# Nanobody mutations against a CMP/dCMP-type deaminase domain-containing protein

The target was a CMP/dCMP-type deaminase domain-containing protein.

Target sequence: MTMNQRPSRPLTLMEVAELYAKRSTCSRAHVGVVIAHEGRILSTGYNGSPAGMPHCNHSDDPPDYPGCRTAVHAEANAIAFAAKHGIRLSDAELYTTFSPCLPCAQLIINAGICTVYIRNEYRTRDGEDLLEAASIDIIRV

Starting nanobody, numbered sequentially rather than by an antibody scheme: QVQLVESGGGLVQAGGSLRLSCAASGSLDDISVVGWYRQAPGKQRELVAAILMGGPEAYADSVKGRFTLSRDNAKNTVYLQMNSLKPEDTAVYYCNVIYGGEYWGQGTQVTVSS

All structures and binding outcomes here came from computation, and none was measured experimentally.

## Round 1: E to T at position 57

Changing E to T at position 57, in CDR2, sent computed binding sharply down from the starting baseline. E57 had formed a backbone hydrogen bond with target R23, whereas the variant could not be docked reliably. Threonine can make the same bond, so the lost charge or added branching may have mattered.

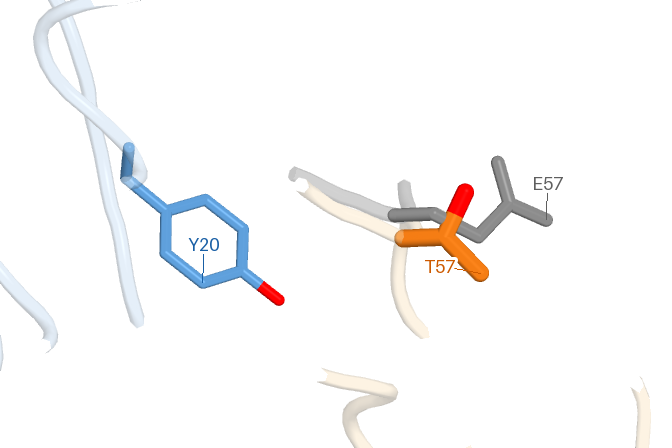
E to T at position 57 near target Y20, with the old side chain gray, the new one orange and target residues blue. Only one of the repeated predictions is pictured each time, with dashes for its possible hydrogen bonds; the text counts only contacts that most of the models share.

## Round 2: G to V at position 54, Y to D at position 99

Predicted affinity was higher with these CDR2 and CDR3 mutations, and both entered the baseline. V54 packed against target F81 and H85, which glycine had only grazed. Y99 had rested on target G39 and R40, while D99 kept only R40. Binder L52 lost target Y20 and F81, and binder W104 lost target N4. Added nonpolar packing or an acid near arginine could have helped, but neither mutation was tested alone.

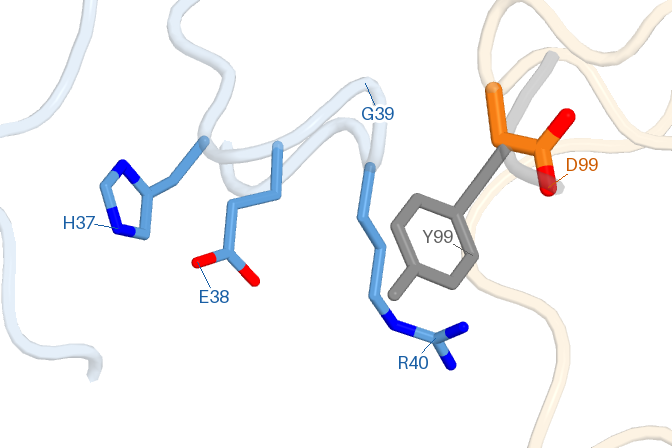
Y to D at position 99, with target H37, E38, G39 and R40.

## Round 3: A to L at position 58, D to W at position 99

This pair was computed to be strongly unfavorable. A58, in CDR2, had sat against target L19, Y20 and R23, and D99 against target R40. With both side chains enlarged, no dependable binding mode emerged, and either could have been responsible.

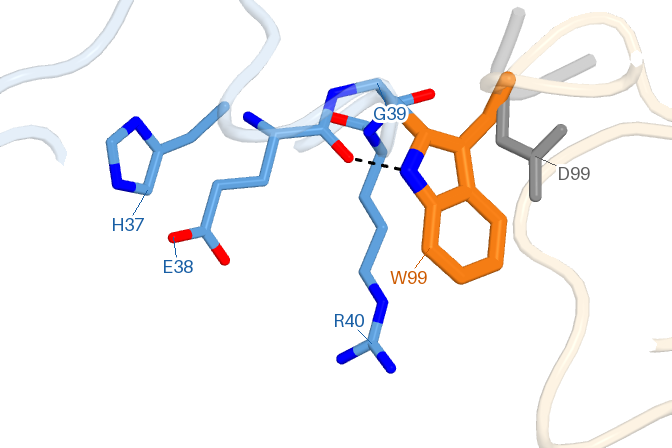
D to W at position 99, with target H37 through R40.

## Round 4: A to L at position 58

On its own, A to L at position 58 also gave much lower predicted affinity, again without a trustworthy pose. Alanine apparently fitted the target helix at L19, Y20 and R23 too closely to leave room for leucine. This mutation was enough to account for round 3, leaving the effect of W99 unknown.

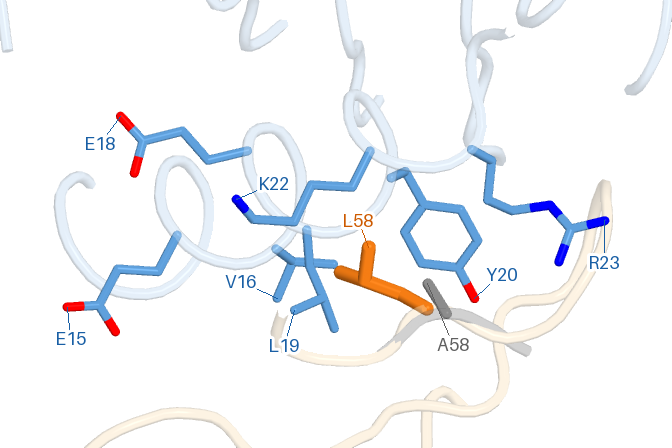
A to L at position 58, overlaid on the earlier pose, with target E15, V16, E18, L19, Y20, K22 and R23.

## Round 5: I to P at position 51

Computed binding went far down with proline at this CDR2 position. I51 had only brushed target Y20, yet the variant's placement became uncertain. Proline restricts the backbone and removes an amide hydrogen, so it may have distorted the segment carrying the neighboring contacts.

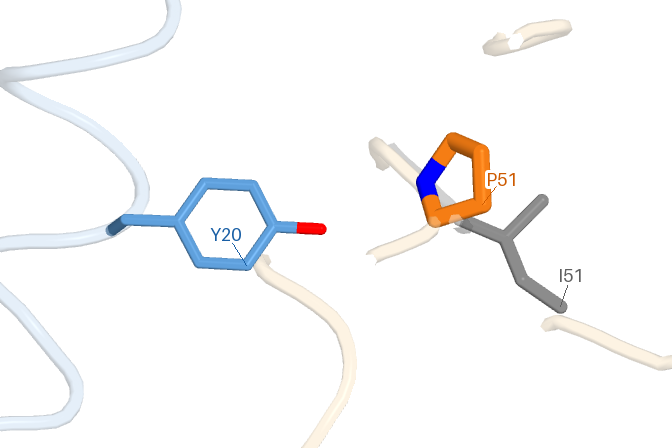
I to P at position 51, overlaid on the earlier pose, with target Y20.

## Round 6: L to E at position 52, Y to K at position 59

Predicted affinity was far lower with these two CDR2 charges, and no reliable complex was obtained. L52 had packed on target T44, while Y59 had lightly touched target L19 and K22. Burying an acid or placing lysine near lysine could each be costly, but the effects were not separated.

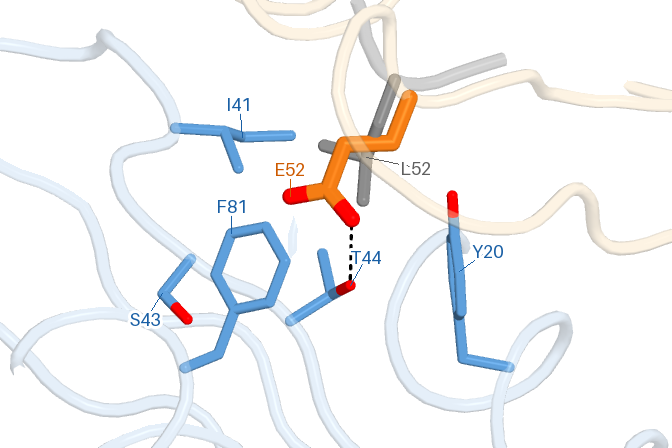
L to E at position 52, with target Y20, I41, S43, T44 and F81.

## Round 7: D to A at position 30

Alanine at this CDR1 position left computed binding essentially unchanged and was not retained. A30 made the same backbone hydrogen bond to target R40 as D30, suggesting that the acidic side chain contributed little.

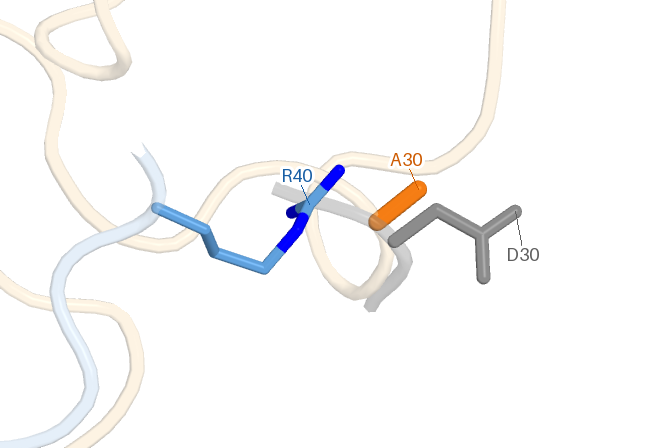
D to A at position 30, with target R40.

## Round 8: Y to H at position 59, D to N at position 99

Together, these mutations were computed to be highly unfavorable. Y59 had lain at the edge of target L19 and K22, and D99 against target R40, but the variant had no well-defined pose. The smaller ring or the loss of negative charge may have contributed, though the contacts did not show which.

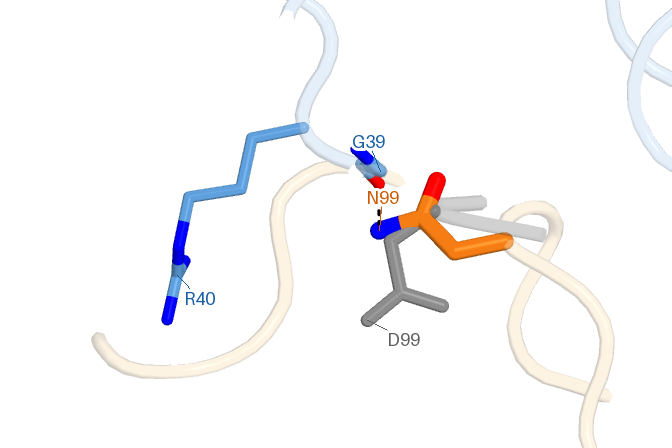
D to N at position 99, with target G39 and R40.

## Round 9: D to R at position 30, P to W at position 56

Computed binding went down steeply with this CDR1 and CDR2 pair. Both positions kept their backbone hydrogen bonds, to target R40 and Y20 respectively, and W56 added target Y46 to proline's packing on R23. However, binder V54 lost target H85, and binder W104 lost target R6. Repulsion between arginines or the loss of proline's rigidity might have outweighed the added contact.

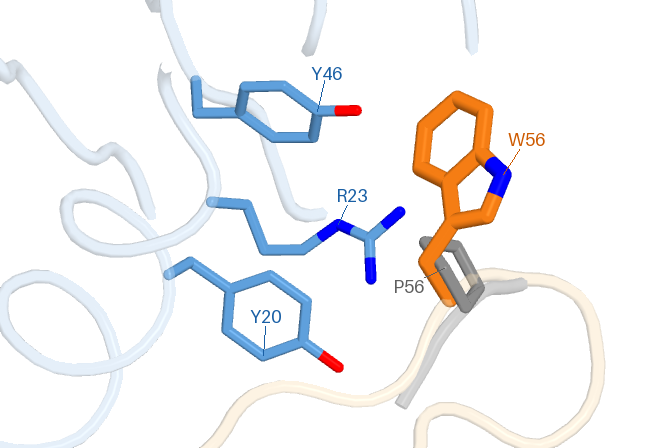
P to W at position 56, with target Y20, R23 and Y46.

## Round 10: A to N at position 50, G to L at position 101

These CDR2 and CDR3 mutations gave much lower predicted affinity. A50 had just reached target L19 and Y20, and G101 had formed a backbone hydrogen bond with target R6. The variant could not be placed with confidence, possibly because one or both sites lacked room for a larger residue.

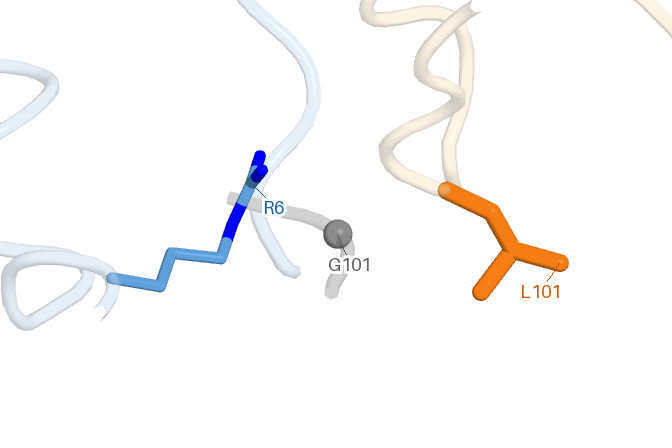
G to L at position 101, overlaid on the earlier pose, with target R6.

## Round 11: Y to F at position 103

Removing this CDR3 hydroxyl was computed to be about neutral, and the baseline kept tyrosine. Both rings only skimmed target R6, consistent with a peripheral role. Binder V54 lost its packing on target H85 without evident cost.

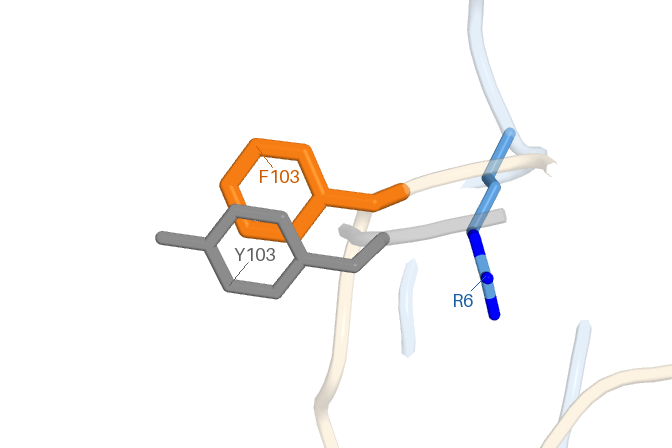
Y to F at position 103, with target R6.

## Round 12: A to R at position 58

Arginine at position 58 was computed to be very unfavorable. Alanine's fit against target L19, Y20 and R23 gave way to an unreliable pose. Nearby positive charge may have added to the penalty, but the similar result with leucine pointed to size as the shared problem.

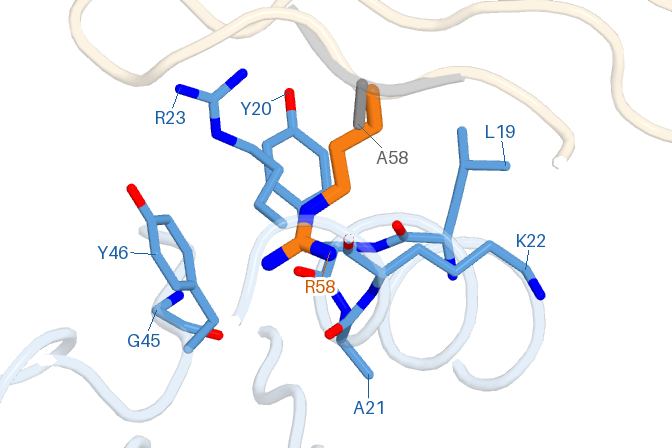
A to R at position 58, overlaid on the earlier pose, with target L19 through R23, G45 and Y46.

## Round 13: A to L at position 50

Predicted affinity was lower with leucine at position 50. It packed on target V16, L19 and Y20, where alanine had made only slight contact, but binder D30 lost its backbone hydrogen bond to target R40. The added bulk may have nudged the nanobody out of its preferred position.

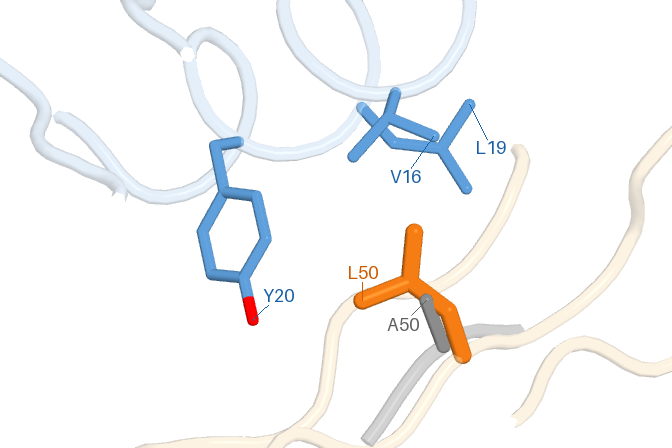
A to L at position 50, with target V16, L19 and Y20.

## Round 14: Y to T at position 59, G to Q at position 101

Computed binding went down with this combination. T59 remained marginal to target L19 and K22, and Q101 kept the backbone hydrogen bond to target R6. Elsewhere, binder I31 gained target L42, and binder L52 regained target Y20 and F81. Binder D30, S32 and K64 lost hydrogen bonds to target R40, I41 and K22, respectively, a trade that could not be assigned to either mutation.

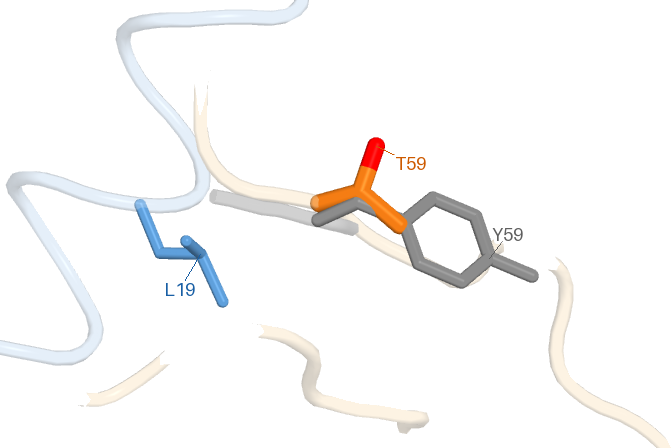
Y to T at position 59, with target L19.

## Round 15: I to V at position 31

Shortening this CDR1 residue left predicted affinity about the same, so isoleucine stayed. Neither side chain did more than graze target R40, which probably explained the tolerance. Binder V54 again lost target H85.

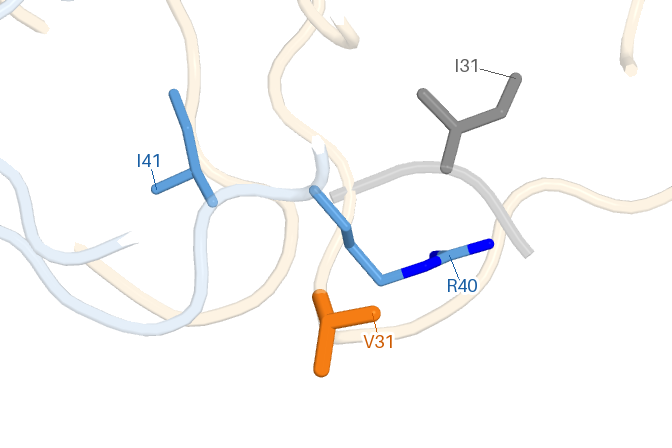
I to V at position 31, with the old binder overlaid on the new pose, beside target R40 and I41.

## Round 16: L to I at position 52, D to Q at position 99

Computed binding held roughly level with this pair, which was not adopted. I52 exchanged target T44 for packing on F81 and a backbone hydrogen bond to Y20, while Q99 only brushed target G39 and R40. Binder D29 gained a salt bridge to target R40, binder I31 packed on target L42, and binder G101 bonded to the target's G39 backbone. These gains seemed to be offset as binder D30 and S32 lost their hydrogen bonds and binder I98 left target V16.

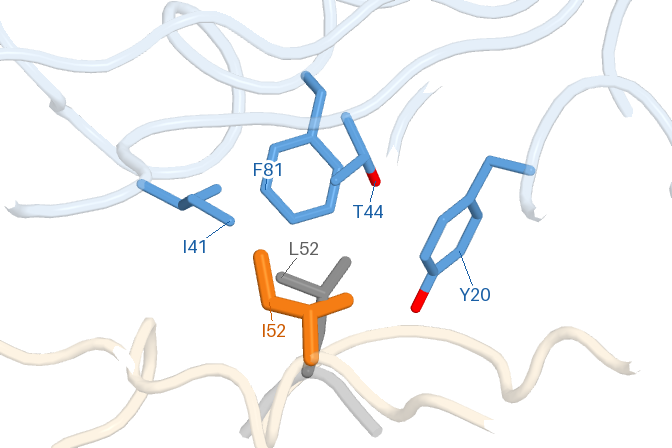
L to I at position 52, with target Y20, I41, T44 and F81.

## Round 17: L to M at position 52

Computed binding went up with methionine at position 52, which joined the baseline. M52 packed on target S43 and F81 instead of T44, perhaps because its flexible, unbranched chain fitted better between strand and helix. Binder D29 formed a salt bridge with target R40, and binder I31 packed on target L42 and I87. Binder D30 and S32 lost their hydrogen bonds, and binder V54 left target F81. Similar CDR1 shifts had brought no net gain in round 16, so methionine's own fit probably mattered.

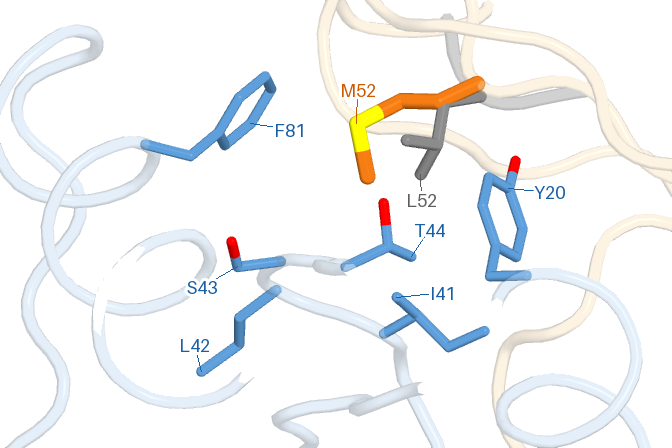
L to M at position 52, with target Y20, I41, L42, S43, T44 and F81.

## The resulting design

The best design carried M52, V54 and D99. Its predicted affinity was much higher than that of the starting nanobody, and its modelled interface was of moderate confidence.

Final sequence: QVQLVESGGGLVQAGGSLRLSCAASGSLDDISVVGWYRQAPGKQRELVAAIMMVGPEAYADSVKGRFTLSRDNAKNTVYLQMNSLKPEDTAVYYCNVIDGGEYWGQGTQVTVSS

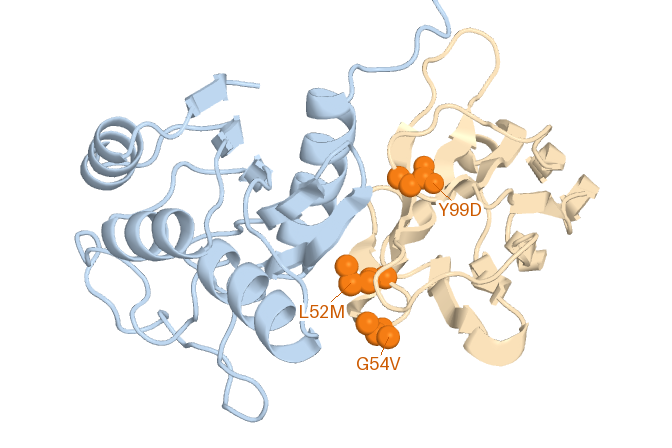
The whole final complex, with the target pale blue, the binder pale orange and side chains that differ from the start as orange spheres.

## What the predictions favored

Along the target helix spanning E15 to R23, the predictions favored a close fit, with small binder residues at positions 58 and 50. Binder L47 supplied nonpolar packing, P56 and E57 made backbone hydrogen bonds, and acidic D61 paired with target K22, although L47 and D61 were never varied.

Near target F81 and H85, the predictions favored nonpolar side chains: methionine at binder position 52 and, less certainly, valine at 54. Binder I31, V33 and I98 covered target I41, L42 and I87, while acidic D29 met target R40. D99 was never tested alone and had no clear contact in the final model.

The changes to avoid were bulk at binder positions 50 and 58, proline at 51 and threonine at 57. Charge at 52 and replacements of P56, Y59 or G101 were disfavored only in pairs, so their individual costs remained uncertain. Extra contacts alone did not ensure higher predicted affinity.